A nanobody against a DUF736 domain-containing protein from Asticcacaulis

This site mixes aromatic and aliphatic side chains on strands with polar and charged ones in the surrounding loops. A binder has to cover the greasy parts while compensating any polar groups it strips of water. All structures and binding outcomes here are computed, not measured.

Target sequence: MSIIGTFVKSDSGYTGNVKTVNLNFKVRLSPIENPSKDGPQFRAYSGPAEIGAGWARTAENSREYISLKLDDPSFVAPIYASLFASDDGETYNLLWTRPQAK

Starting nanobody: QVQLQESGGGLVQAGGSLRLSCAASGNTDNIIGMGWYRQAPGKEREFVAGILWGGGANYADSVKGRFTISRDNAKNTVYLQMNSLKPEDTAVYYCAVLKLVYGDPAKDIKYWGQGTQVTVSS

This is the structural model for those sequences.
Amino acid sequence: MSIIGTFVKSDSGYTGNVKTVNLNFKVRLSPIENPSKDGPQFRAYSGPAEIGAGWARTAENSREYISLKLDDPSFVAPIYASLFASDDGETYNLLWTRPQAK
Amino acid sequence: QVQLQESGGGLVQAGGSLRLSCAASGNTDNIIGMGWYRQAPGKEREFVAGILWGGGANYADSVKGRFTISRDNAKNTVYLQMNSLKPEDTAVYYCAVLKLVYGDPAKDIKYWGQGTQVTVSS
Repeated sequence: MSIIGTFVKSDSGYTGNVKTVNLNFKVRLSPIENPSKDGPQFRAYSGPAEIGAGWARTAENSREYISLKLDDPSFVAPIYASLFASDDGETYNLLWTRPQAK
Repeated sequence: QVQLQESGGGLVQAGGSLRLSCAASGNTDNIIGMGWYRQAPGKEREFVAGILWGGGANYADSVKGRFTISRDNAKNTVYLQMNSLKPEDTAVYYCAVLKLVYGDPAKDIKYWGQGTQVTVSS
């Protein structure tokens, strides 16, 4: 597993990036007004392109994280990653793990 | 799917120390955190300490400054160093693992260990 991005939180959502060996793009997570019960709470954008969605999740005892699905026709496969607040409380780390065959 | 092995519990006098350990084995893919919960007789299970792979350690207020959680990534193992133990810390301590469900970003799964008894005598 690896940190593939760094985000900051603002009143309008989250902004940051994805940086890997072959990927380098900006990401903006915009809140969805009145989200459906089991639907995402955020839409993910890179510039004008909608590239995915985010689901707010609670780790035990109120530690929150955002589960992301990012997908674009240029990707080999969807990127599933999780956004956690770092220890400084100011930044958020995007954690990716390699999927395993079932 | 994931197996959790706790150890390190026992009987200790107030003011003493214990070190719990929990090793995860089996399907350890997509683990994003591990932690400790406890349950005293007649009480609900409560959070004690946890460590997220992307976000560091977190503690319940009742144990801050006395307990320290640490992680050994090479062995999928977490430890709970418990210092300055009080009789109120007497409980069964459970290890927990938080896993993501790959391909379903709206879901996660928590796995529980069998628990280890900690008894602090006055």

Numbering is sequential along each chain, not an antibody scheme. Mutations are always in the binder, and each mutant is built on the running best, initially the starting nanobody.

The first mutant combines Y102S and K110L in CDR3. The starting design has no reliable pose, so neither old residue has known partners. Against it, the pair likely loses on binding. The mutant cannot be placed reliably either, leaving no contacts to explain why.

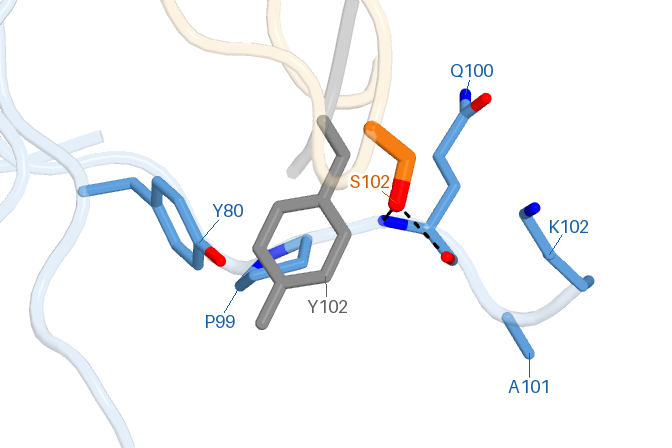
Y102S near target Y80, P99 and Q100, with the old side chain gray, the new one orange and target residues blue. The close-ups each come from a single predicted structure, whose polar contacts are dashed; the text goes by what most predictions agree on, which may be fewer bonds.

Next comes Y102S alone, replacing the same unplaced tyrosine. The prediction: a better binder, which becomes the running best. S102 rests against target Q100 and hydrogen-bonds to its backbone, suggesting that a small hydroxyl suits this loop. Adding K110L evidently cancels the benefit in this background.

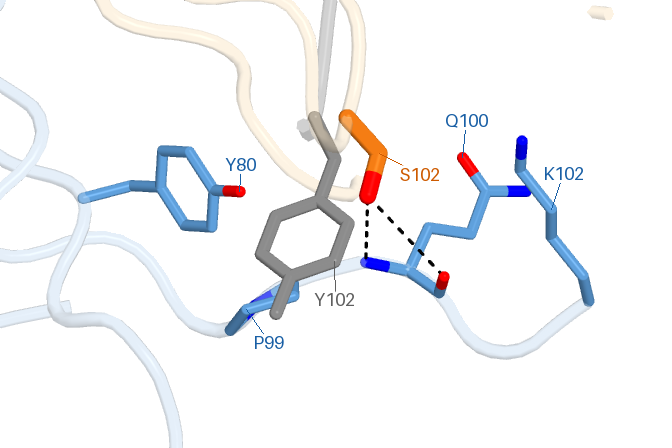
Y102S with target Y80, P99 and Q100.

L52M and D108N follow. In CDR2, L52 packs against target A59, E60, R63 and F84; in CDR3, D108 forms a salt bridge with target R57 and a hydrogen bond to Y65. The pair appears highly detrimental to predicted binding, and the pose becomes uncertain. Neutral asparagine cannot keep the salt bridge, though methionine may share the blame.

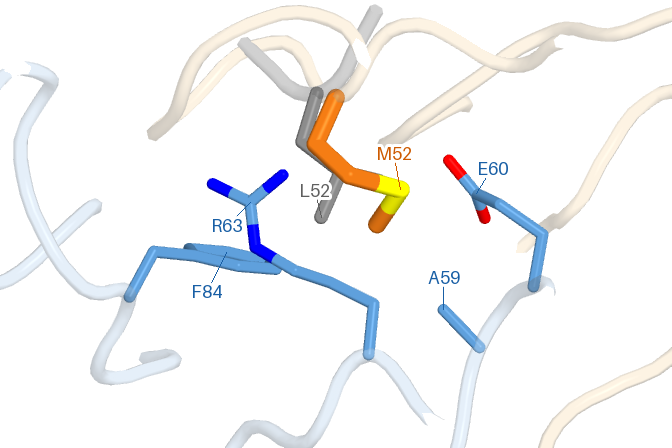
L52M with target A59, E60, R63 and F84.

I31F enlarges a CDR1 residue that grazes target M1. It comes with A106V in CDR3, where alanine lies against target W55 and its backbone hydrogen-bonds to R57. With both included, the binder is expected to fall far below the running best. No dependable pose emerges; either larger side chain may disturb the fit.

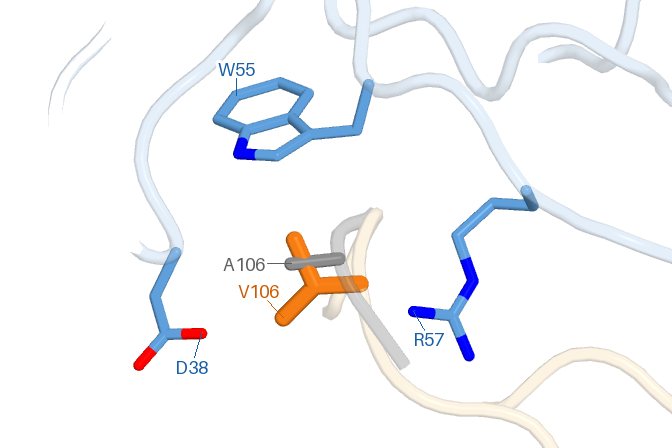
A106V with target D38, W55 and R57.

I32L reshapes a CDR1 residue nestled against target Y65, F84 and L95, while L52Q replaces the leucine on target A59, E60, R63 and F84. This binder is a much weaker predicted hit, with no settled pose. Altered branching or a polar amide could each spoil the packing around target F84.

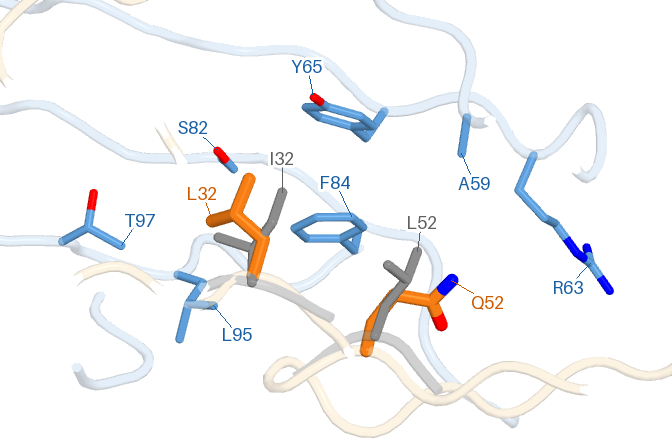
I32L and L52Q with target R63, Y65, F84 and L95.

G50F and G55L add side chains to CDR2. G50 brushes target E60, and the G55 backbone hydrogen-bonds to target R63. The variant's modelled grip is far looser than before, and its placement is unreliable. The loop may need glycine's small size or backbone freedom at one or both positions.

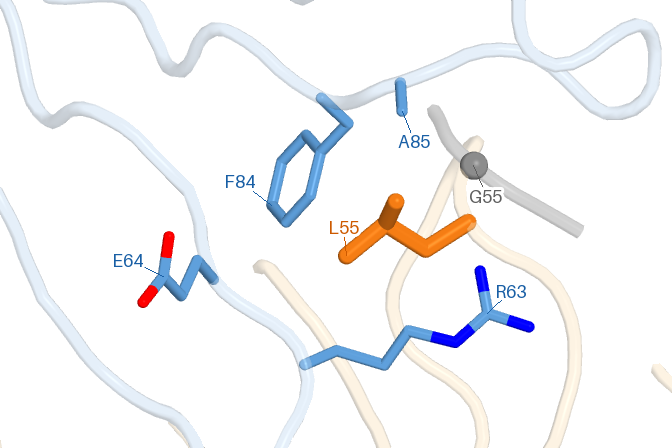
G55L with target R63, F84 and A85.

D29S in CDR1 is paired with A57S in CDR2. D29 only skims target Q100, as A57 does target R63 and D87. The pair likely wins on binding and is carried forward. S29 now packs against and hydrogen-bonds to target Q100, while S57 stays in light contact. The new bond is a plausible cause, but neither mutation is isolated.

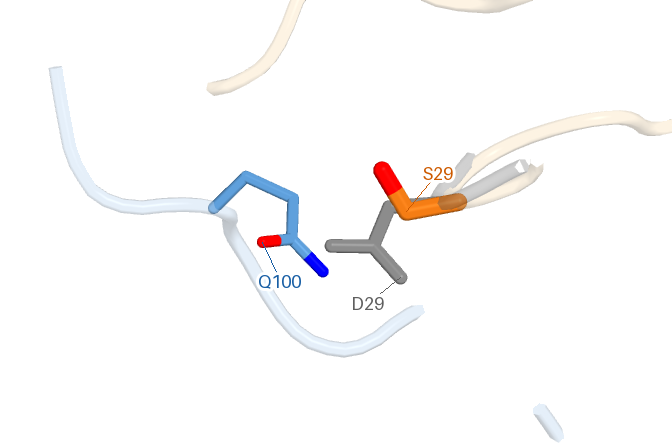
D29S with target Q100.

L52Y replaces the leucine now on target A59, R63 and F84, and L100P replaces a CDR3 leucine on target Y65. The computed result: a better binder, and the new running best. Y52 packs against target R63 and F84, P100 just reaches target T97, and binder N30 gains a hydrogen bond to the target R98 backbone. Binder G56 loses its backbone bond to target R63, and binder L98 and P105 lose packing on target A59 and S67. A ring that suits arginine and phenylalanine, or a stiffer CDR3, may outweigh those losses.

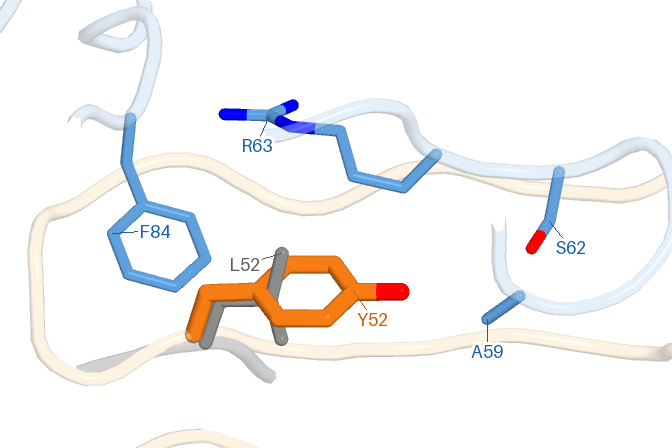
L52Y with target A59, R63 and F84.

N30V and G54A come next. In CDR1, N30 touches target T97 and bonds to the R98 backbone; in CDR2, the G54 backbone bonds to target N93. The combination appears severely detrimental to modelled binding and leaves the pose in doubt. Valine has no side-chain donor, and alanine may strain the loop.

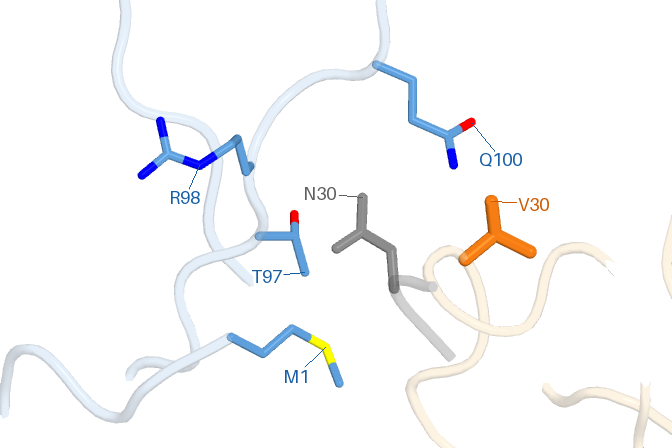
N30V, overlaid on the earlier pose, with target T97, R98 and Q100.

N30S shortens that asparagine, and A106G removes the methyl lying on target W55. As long as both are present, the binder is predicted to underperform the running best badly. It has no trustworthy pose. Serine may not reach target R98, while glycine gives up packing and makes CDR3 more flexible.

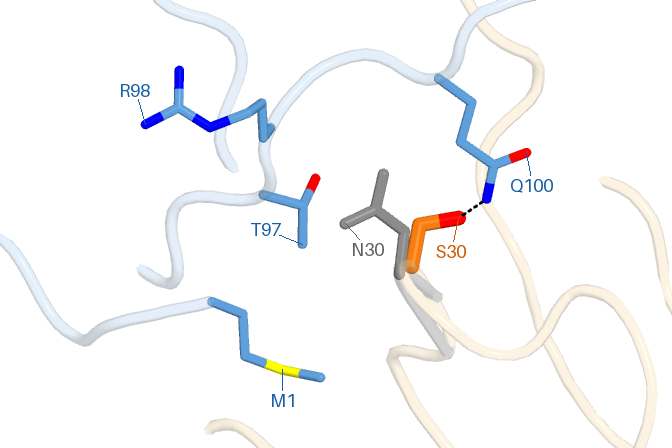
N30S with target T97, R98 and Q100.

G55Y changes the glycine whose backbone bonds to target R63, and K107T a CDR3 lysine that grazes target R57. The mutant is computed to be a far weaker hit and cannot be placed with confidence. As with G55L, bulk at 55 is a suspect, though never tested alone.

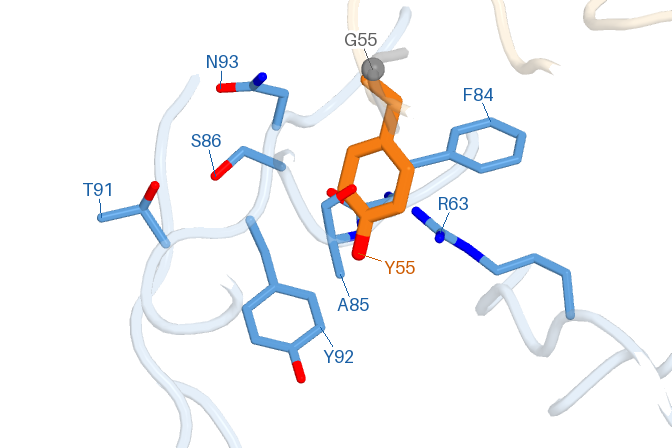
G55Y, overlaid on the earlier pose, with target R63, F84 and N93.

N30D charges the residue bonded to the target R98 backbone, while L98F enlarges a CDR3 leucine on target Y65. The predicted grip is much looser, with no clear pose. Aspartate, unlike asparagine, cannot donate to a backbone carbonyl, and phenylalanine may crowd the tyrosine.

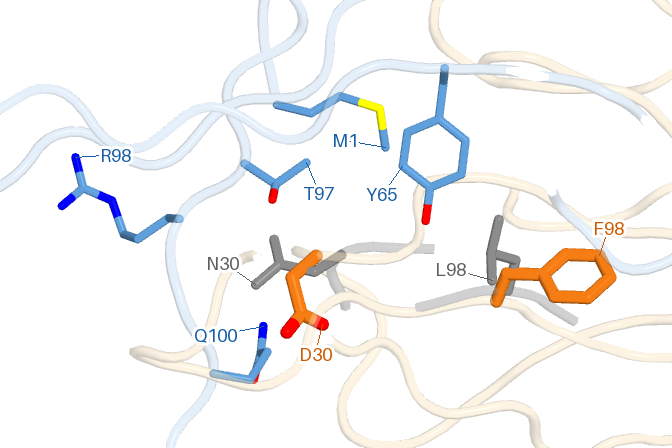
N30D and L98F with target Y65, T97 and R98.

G56L alters a CDR2 glycine lightly touching target R63, A85 and D87. P105R replaces a CDR3 proline that packs against target W55, K69 and Y80 and bonds through its backbone to S67. The pair likely loses heavily on binding, and no firm pose remains. Arginine would trade a compact ring for positive charge beside target K69, and leucine may not fit.

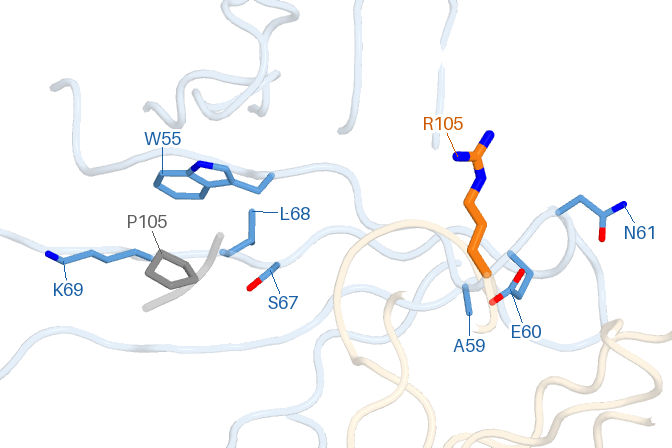
P105R, overlaid on the earlier pose, with target W55, S67 and K69.

N58A trims a CDR2 residue resting on target R63, and L98I rebranches the leucine on target Y65. The forecast: a much worse binder, with an unresolved pose. Lost contact at 58 or a poorer shape at 98 could be responsible.

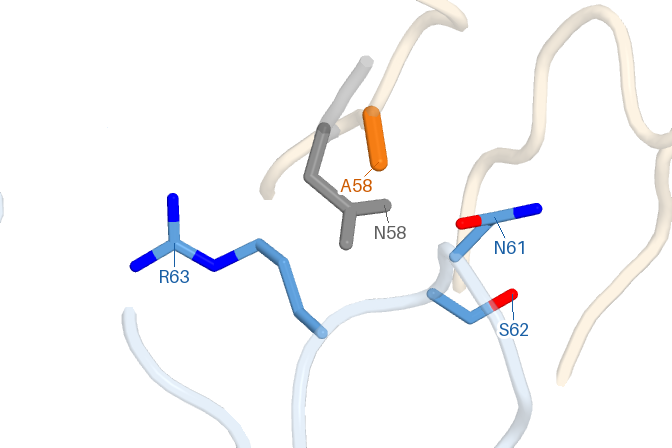
N58A with target N61, S62 and R63.

S57A and S102Y restore two starting residues. S57 skims target R63 and D87, and S102 bonds to the target Q100 backbone. The reversal appears strongly detrimental to computed binding. A57 has no steady contact, and Y102 packs against target Y80 and P99 without the hydrogen bond. Binder G54 and G55 lose their bonds to target N93 and R63, and P105 leaves target K69. The tyrosine may shift the whole binder, consistent with the earlier gain from Y102S alone.

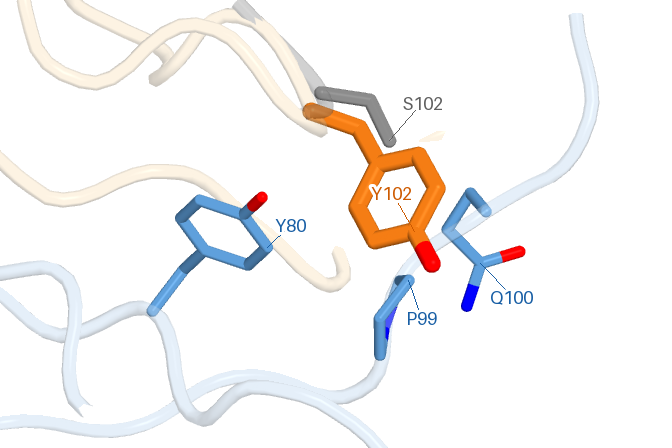
S102Y with target Y80, P99 and Q100.

K110L now comes alone, replacing a lysine that only brushes target A59 and E60. With it, the binder is expected to outbind the running best, and the mutation is kept. L110 packs against both residues. In the binder framework, Y37 gains a hydrogen bond to the target A59 backbone and R45 a salt bridge with E60. Binder L98 regains target A59, although G55 loses its bond to target R63. Leucine probably helps this loop settle against the framework, a benefit that seems to depend on mutations absent from the first mutant.

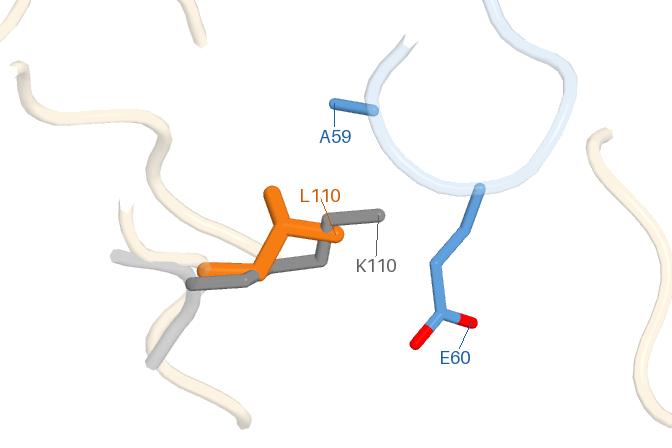
K110L with target A59 and E60.

A106G again removes the methyl on target W55, this time with L110D at the leucine covering target A59 and E60. This is a far weaker predicted hit, lacking a credible pose. Aspartate may repel target E60, and glycine forfeits packing.

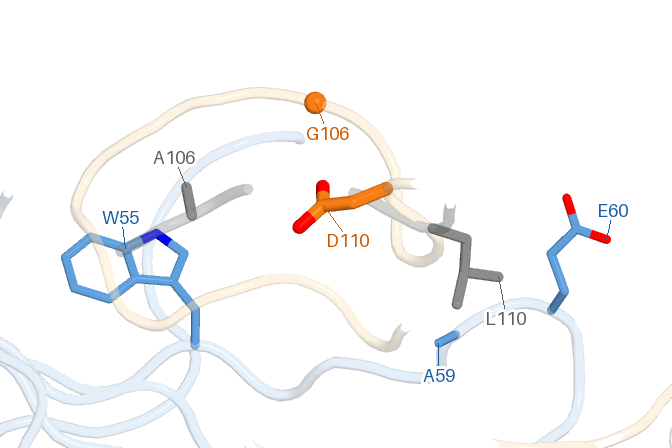
L110D and A106G, overlaid on the earlier pose, with target W55, A59 and E60.

L110G alone deletes the side chain on target A59 and E60. The modelled grip is far looser than before, and the pose is no longer dependable. Since no charge is added, losing nonpolar bulk seems sufficient to do the damage.

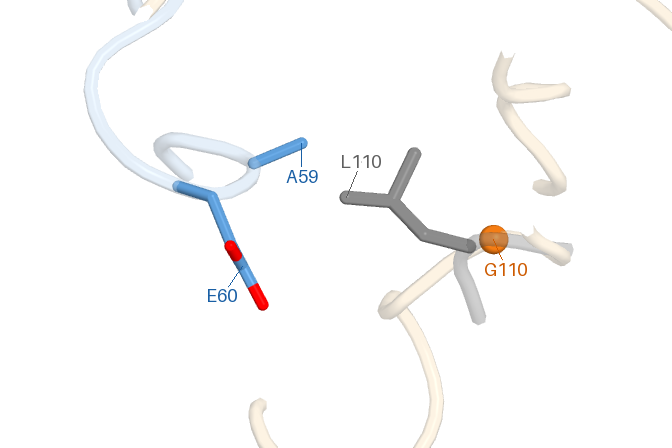
L110G with target A59 and E60.

Y52L returns leucine in place of the tyrosine on target R63 and F84. Against the running best, it likely loses by a wide margin. L52 touches the same partners, but binder R45 loses its salt bridge with target E60, and binder L98 and L110 come off target A59. The tyrosine apparently supports the fit of the neighboring interface, which here favors it independently of L100P.

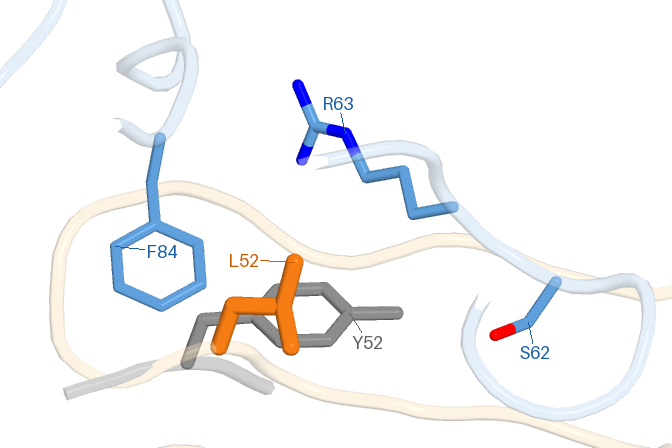
Y52L with target S62, R63 and F84.

The best design carries D29S, L52Y, A57S, L100P, Y102S and K110L. It has a confidently modelled interface and is predicted to bind far better than the start.

Final nanobody: QVQLQESGGGLVQAGGSLRLSCAASGNTSNIIGMGWYRQAPGKEREFVAGIYWGGGSNYADSVKGRFTISRDNAKNTVYLQMNSLKPEDTAVYYCAVLKPVSGDPAKDILYWGQGTQVTVSS

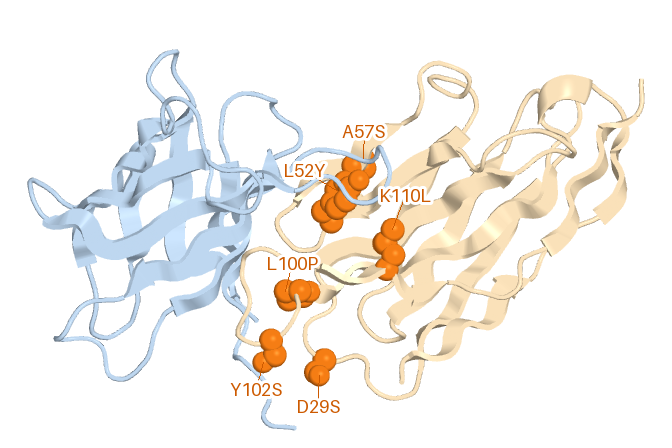
The final complex, with the target pale blue, the binder pale orange and the mutated side chains as orange spheres.

The predictions favor, most directly, serine at binder 102 for the target Q100 backbone, tyrosine at 52 against target R63 and F84, and leucine at 110 over target A59 and E60. The leucine helps only in the later background, where framework Y37 and R45 engage the same loop.

The remaining preferences are less certain because they come from paired mutations. The target's aromatic strands seem to suit compact nonpolar partners: binder I32 and L98 at target Y65, and binder P105 and A106 at target W55. Its polar groups suit hydrogen-bonding side chains at binder S29 and N30, and an acid at binder 108 opposite target R57. The predictions argue for avoiding added bulk at the CDR2 glycines, tyrosine at 102, leucine at 52, and glycine or an acid at 110.